Interviewer: The target is a DUF2147 domain-containing protein from Methylobacterium: MHRVMIALLALTMPALAEPKLDPSGTWLTPGGDAHIRISRCGGGYCGTVAKILTGETRDVNNPDPALRGRSLVGVALSSDMHPTLEGWEGSLYNFRDGKTYTGKLAMKSQNALELAGCVLGGLICKRQVWSRVN

The starting design is an 89-residue minibinder: MVNADYEKGPDGSAKLTIPEEDLERADFIVTVSPVLDGDPNVKKRRFIIKADEGVLLNAVKPGYTEDEIVSTIEKFMPNAKVILGPPEQ

Co-folded model of the target and the binder:
């Protein structure tokens, strides 16, 4: 009577390649004034204000006067970030100046997210780097 | 000097990317120069756009008019001083 303990084995790891970088999560803006939540939506990503850490907490620069009294928490910054060859692209609302830009997202690393707001068909961009919050 | 990135796309276009914190710290100069390398009857043309002295950007067709570029830059970067540079080849 001989029972061989079969080593277990086999682990098919669910990912044999390095993990792809995922923009989902909560991010800190470079001025340290807000937390932004990015989550999957509609085949792409959406971004909303999760928390305001400093500065104005209402949407006072919104082009619609009826919206200027609302809290920034929960305001959508983007609802249409769709995949591109280089990252993601869509509309990006900036609540600090009340303007909407062509927004581009790219992961610089697992904990660093590059955002660019662009004009002239993407020729001139302002760039920010957001850092991941837990 | 602005810490701008120059990036050339596969279609010969160029992209200027400026860290937003650099745009807030001081006035800087954006120079817009028409490129005289096409049909002189075309109203929308290529431009060279420099941020300070070290950065070069071209607009790809369909191009923009001078007024469209200048007004867009003034709105997008209100701290920048936009000037018209000499025509380039």
């Amino acid at each position: 009577m001989h029972r061989v303990m079969i080593a277990l084995l086999a682990l098919t790891m669910p990912a044999l390649a390095e993990p792809k970088l995922d923009p989902s999560g909560t991010w800190l803006t470079p001025g340290g004034d807000a937390h932004i939540r990015i989550s999957r939506c509609g085949g792409g990503y959406c971004g909303t204000v999760a928390k305001i850490l400093t500065g104005e907490t209402r949407d006072v620069n919104n082009p619609d006067p009826a919206l200027r009294g609302r809290s920034l928490v929960g305001v959508a910054l983007s609802s249409d970030m769709h995949p591109t060859l280089e990252g993601w692209e869509g509309s990006l609302y900036n609540f600090r100046d009340g303007k909407t830009y062509t927004g581009k997202l790219a992961m610089k690393s697992q904990n660093a997210l590059e955002l660019a707001g662009c004009v002239l068909g993407g020729l001139i961009c302002k760039r920010q780097v957001w850092s991941r919050v837990n | 000097m602005v810490n701008a990135d120059y990036e050339k796309g596969p279609d010969g276009s160029a992209k200027l990317t400026i860290p937003e914190e650099d745009l807030e710290r001081a006035d800087f100069i954006v120079t817009v120069s028409p490129v005289l390398d096409g049909d002189p009857n075309v109203k929308k043309r290529r431009f060279i756009i420099k941020a300070d002295e070290g950065v070069l950007l071209n607009a790809v067709k369909p191009g923009y008019t001078e007024d469209e570029i200048v007004s867009t830059i003034e709105k997008f970067m209100p701290n920048a001083k936009v000037i018209l540079g000499p025509p380039e080849q």

Where do they meet?

Designer: Mainly along the target's strands and connecting loop from Gly117 to Gln128. The binder's second strand pairs with the backbone of target Leu123, Cys125 and Arg127, while its second helix lies against Val119, Leu120 and Ile124. All structures and binding effects here are computed, not measured.

Interviewer: Would changing the binder's phenylalanine 76 to serine be worth keeping?

Designer: No, predicted binding declines sharply. From the second helix, the ring touches target Tyr101, Gly117 to Val119, and Ile124 to Lys126. Small, polar serine probably cannot fill that space, and the variant has no reliable placement.

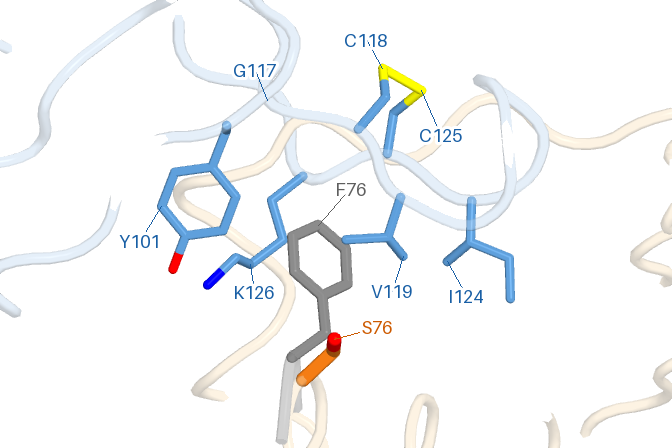
Phenylalanine 76 to serine, overlaid on the earlier pose, with the old side chain gray, the new orange, and target residues including Tyr101 and Ile124 blue. Dashes in these pictures mark polar contacts in a single prediction; only those that persist from model to model count as bonds in the text.

Interviewer: How would the binder fare with leucine 23 to phenylalanine and phenylalanine 76 to threonine?

Designer: Likely worse than the start. Binder Leu23, in the first helix, rests against target Lys126, but the new contacts are uncertain. Losing the ring at 76 is a plausible cause, though neither edit is isolated.

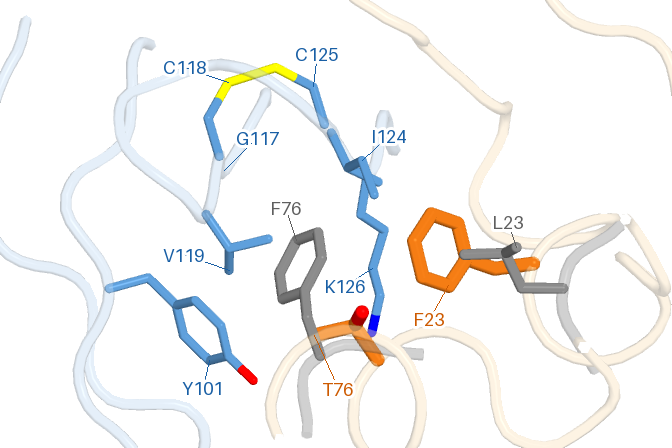
Leucine 23 to phenylalanine and phenylalanine 76 to threonine, with target Tyr101, Ile124 and Lys126.

Interviewer: Do proline 19 to aspartate and leucine 23 to methionine do anything to binding?

Designer: Yes, they greatly strengthen predicted binding, making this the best design so far. In the binder's second strand, Pro19 simply lies against target Arg127, whereas Asp19 forms a salt bridge with it. Met23 keeps the contact with target Lys126. The charge pairing may explain the gain, but the edits arrive together, and both carry forward.

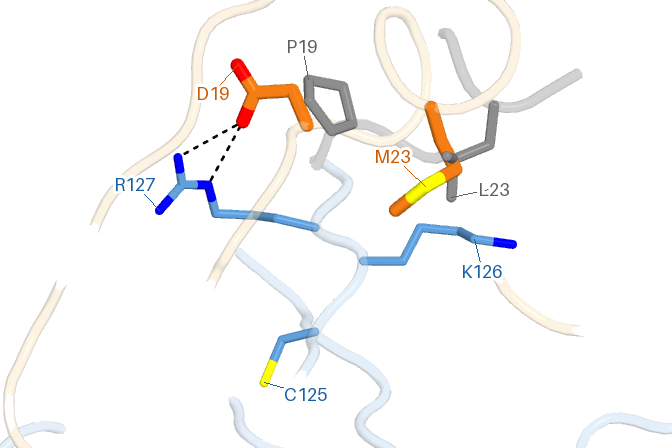
Proline 19 to aspartate and leucine 23 to methionine, with target Lys126 and Arg127.

Interviewer: Evaluate isoleucine 18 to valine with phenylalanine 76 to asparagine: better, worse or equivalent?

Designer: A far worse binder than the best design so far, by prediction, with no dependable pose. Binder Ile18 pairs with target Cys125 and Arg127 through its backbone, which valine could also do, so I suspect the polar replacement for Phe76.

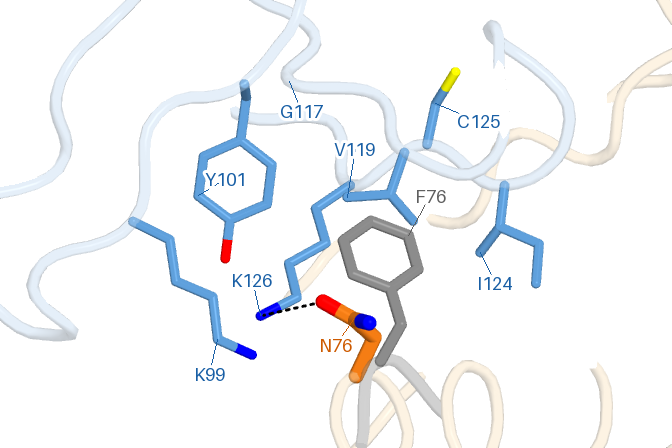
Phenylalanine 76 to asparagine, with target Tyr101, Val119 and Ile124.

Interviewer: Is aspartate 19 to tryptophan with phenylalanine 76 to valine predicted to strengthen or weaken binding?

Designer: To weaken it greatly. The new arrangement is unclear, but tryptophan cannot form the salt bridge to target Arg127, and valine offers much less packing surface than phenylalanine. Either loss could matter.

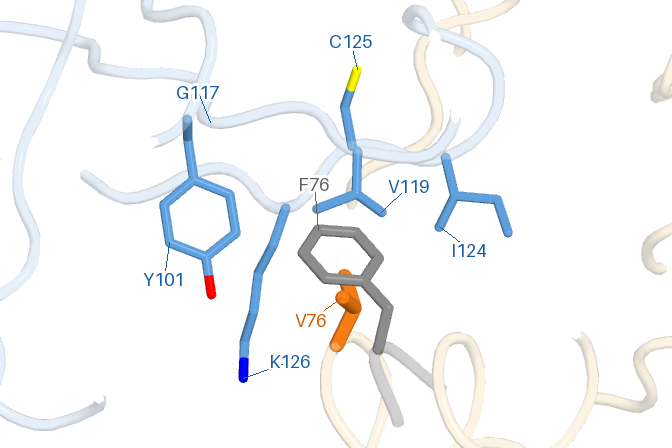
Phenylalanine 76 to valine, with target Tyr101, Val119 and Ile124.

Interviewer: Is aspartate 19 to tyrosine with glutamate 20 to glutamine deleterious?

Designer: Yes, severely so in the prediction. Binder Glu20, in the first helix, touches target Lys126 and hydrogen-bonds to Gln128 and the backbone of Arg127. The variant cannot be placed with confidence, but removing two negative charges beside Lys126 and Arg127 probably costs electrostatic attraction.

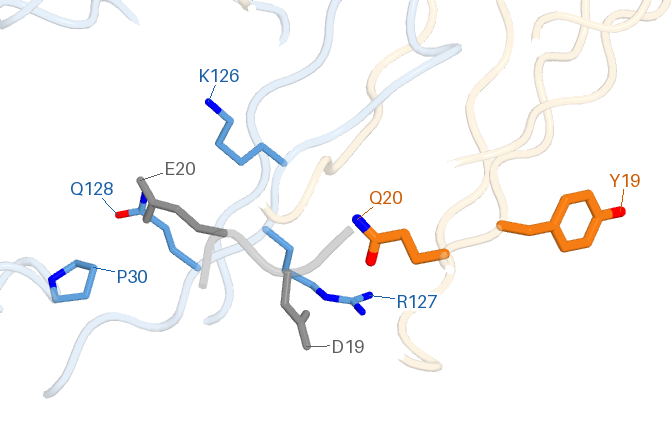
Aspartate 19 to tyrosine and glutamate 20 to glutamine, overlaid on the earlier pose, with target Lys126, Arg127 and Gln128.

Interviewer: Would alanine 14 to valine with isoleucine 18 to methionine be worth keeping?

Designer: Not especially; predicted binding barely changes. Both sit in the second strand. Position 14 still only grazes target Leu123, and Met18 retains the backbone hydrogen bonds to Cys125 and Arg127, which may be why the swap is tolerated.

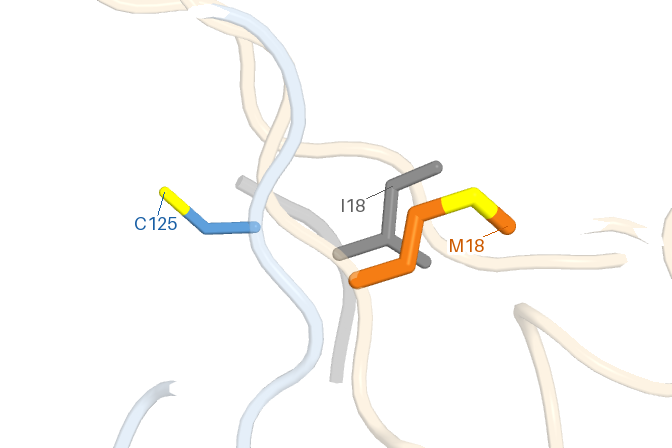
Isoleucine 18 to methionine, with target Cys125.

Interviewer: How would leucine 57 to arginine with phenylalanine 76 to isoleucine fare?

Designer: Likely worse than the best design so far. Leu57, in the binder's fifth strand, sits against target Leu123 and Ile124, while arginine finds no lasting contact. Of the ring's partners, Ile76 keeps only Val119. Binder Glu20 gains a salt bridge to target Lys126, apparently too little to offset the lost packing.

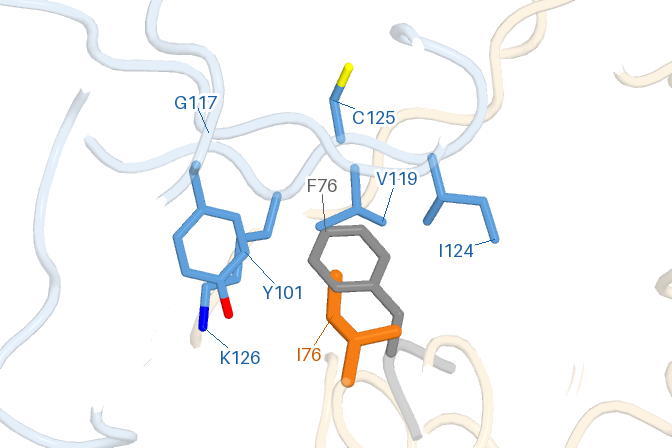
Phenylalanine 76 to isoleucine, with target Tyr101, Val119 and Ile124.

Interviewer: Do isoleucine 49 to valine and leucine 57 to lysine affect binding at all?

Designer: Yes, they weaken predicted binding. Val49, in the fourth strand, actually meets target Leu123 more fully than isoleucine does, but Lys57 loses hold of Leu123 and Ile124. Together with the previous step, this suggests that a positive charge at 57 suits this hydrophobic patch poorly.

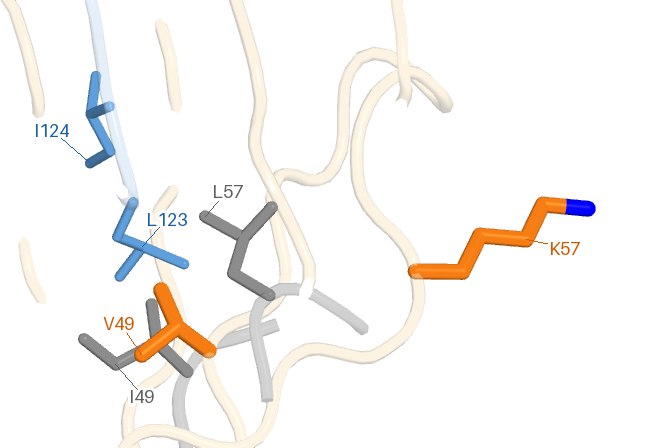
Isoleucine 49 to valine and leucine 57 to lysine, with target Leu123 and Ile124.

Interviewer: Evaluate phenylalanine 76 to methionine: better, worse or equivalent?

Designer: A far worse predicted binder. No trustworthy pose replaces the ring's fit against target Tyr101, Val119 and Ile124. Methionine is sizeable and hydrophobic, so the ring's flat, rigid shape probably matters too.

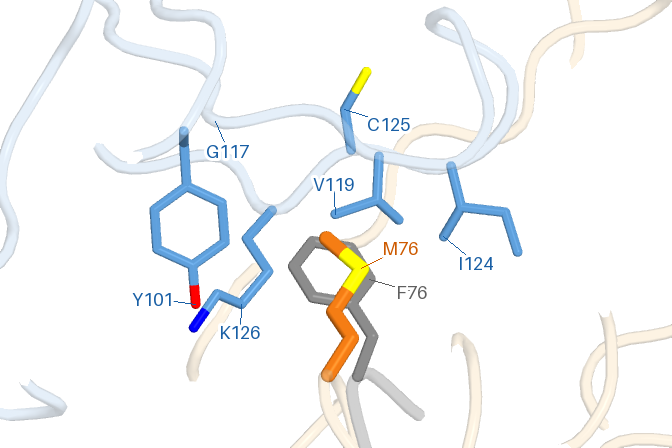
Phenylalanine 76 to methionine, with target Tyr101, Val119 and Ile124.

Interviewer: Is tyrosine 64 to phenylalanine with proline 87 to valine predicted to strengthen or weaken binding?

Designer: Neither; predicted binding stays about the same. Both are loop positions. Phe64 still leans on target Leu120 but loses tyrosine's hydrogen bond to the Gly121 backbone, suggesting that bond is dispensable. Position 87 has no consistent target contact either way.

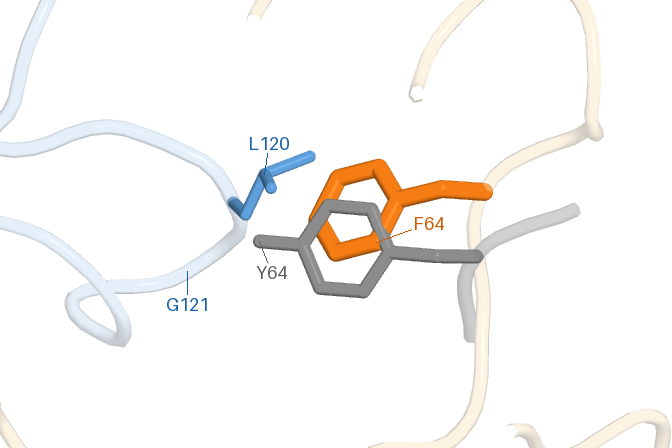
Tyrosine 64 to phenylalanine, with the old binder overlaid on the new pose, beside target Leu120 and Gly121.

Interviewer: Is lysine 15 to threonine deleterious?

Designer: No, it is predicted to be advantageous, and it joins the best design so far. Lys15, in the second strand, touches target Leu123 but puts a positive charge near Lys104. Threonine instead hydrogen-bonds to the backbone of target Gly122. Relief of repulsion, the new bond and threonine's preference for strands could all contribute.

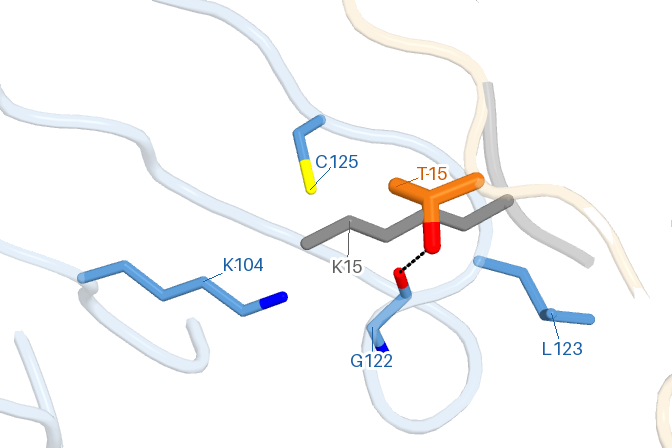
Lysine 15 to threonine, with target Lys104, Gly122 and Leu123.

Interviewer: Would leucine 57 to methionine with lysine 75 to aspartate be worth keeping?

Designer: Not especially; computed binding hardly moves, so the pair is left behind. Position 57 shifts from target Ile124 to Leu123. In the second helix, Asp75 replaces a like charge near target Lys99 with a salt bridge. That looks favorable, but binder Glu7 also comes near target Glu86, and the effects may cancel.

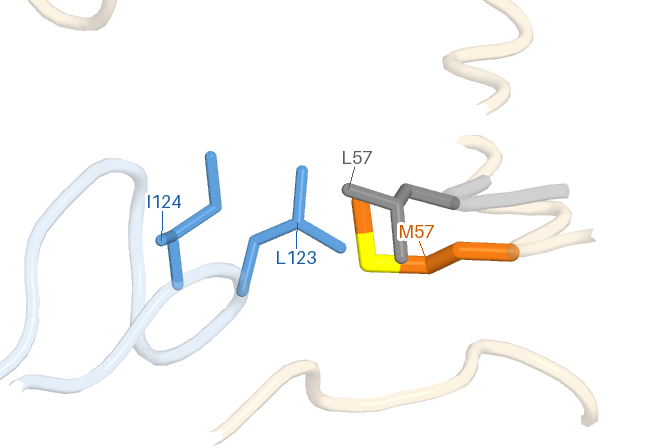
Leucine 57 to methionine, with target Leu123 and Ile124.

Interviewer: How would the binder fare with isoleucine 73 to valine?

Designer: Likely far worse than the best design so far. Ile73, in the second helix, presses against target Leu120 and Ile124. Valine, one carbon smaller, scarcely reaches either, so a close fit seems important here.

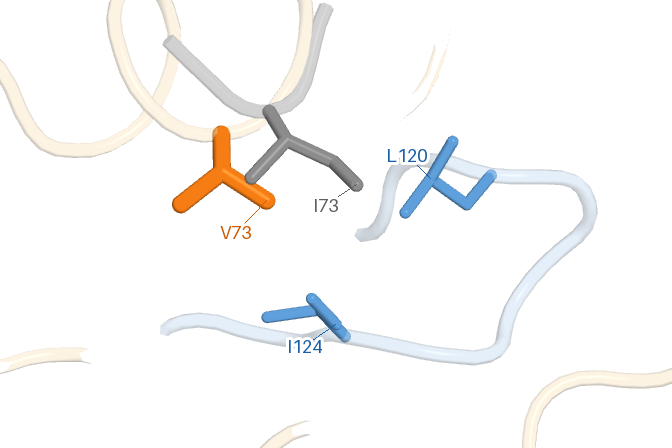
Isoleucine 73 to valine, with target Leu120 and Ile124.

Interviewer: Do alanine 14 to valine and asparagine 58 to valine do anything?

Designer: Yes, they greatly weaken predicted binding. Position 14 still brushes target Leu123, while 58, in the fifth strand, loses its faint touch there. Those contacts don't explain the drop. Val14 is tolerated in an earlier step, which points to position 58 without proving it.

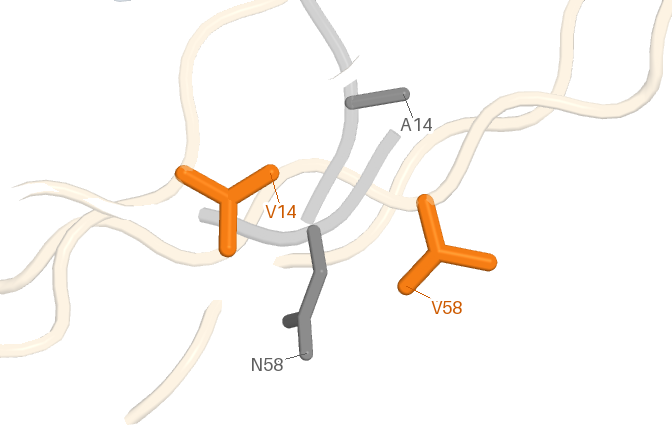
Alanine 14 to valine and asparagine 58 to valine, with the old binder overlaid on the new pose and no target residue close enough to draw.

Interviewer: Evaluate aspartate 27 to arginine with lysine 75 to aspartate: better, worse or equivalent?

Designer: A better predicted binder, and both edits are kept. Asp75 again trades repulsion for a salt bridge with target Lys99, while loop position 27 has no stable target contact before or after. The same bridge brings no net gain alongside Met57, so Asp75 cannot take sole credit.

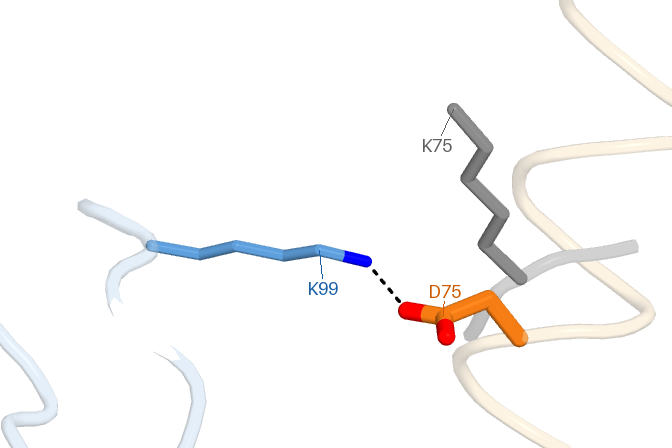
Lysine 75 to aspartate, with target Lys99.

Interviewer: Which design ranks highest overall?

Designer: The one carrying Thr15, Asp19, Met23, Arg27 and Asp75, predicted to bind far better than the start: MVNADYEKGPDGSATLTIDEEDMERARFIVTVSPVLDGDPNVKKRRFIIKADEGVLLNAVKPGYTEDEIVSTIEDFMPNAKVILGPPEQ

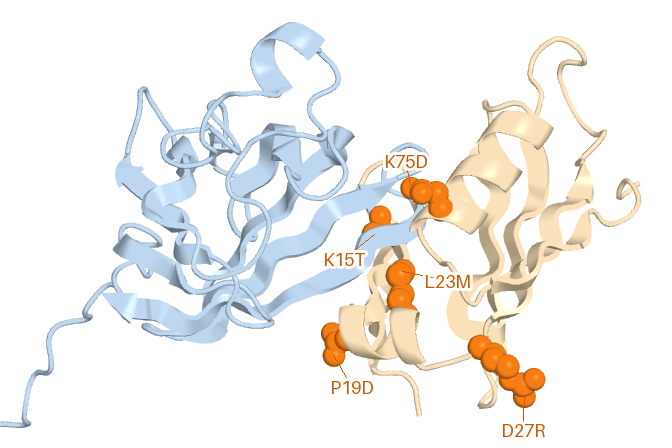
The final complex, with the target pale blue, the binder pale orange, and side chains that differ from the start as orange spheres.

Interviewer: What does this target want from a binder?

Designer: The predictions favor backbone pairing through binder positions 16 and 18, supported by closely fitted hydrophobic side chains: phenylalanine at 76, isoleucine at 73 and probably a nonpolar residue at 57. Around that core, they favor designs that complement the target's positive charges, with acidic residues at 19 and 20 by Arg127 and Lys126, aspartate at 75 facing Lys99, and threonine rather than lysine at 15 near Lys104. They argue against losing the ring at 76 or shortening 73 and, less certainly because those edits come in pairs, against a positive charge at 57 or valine at 58.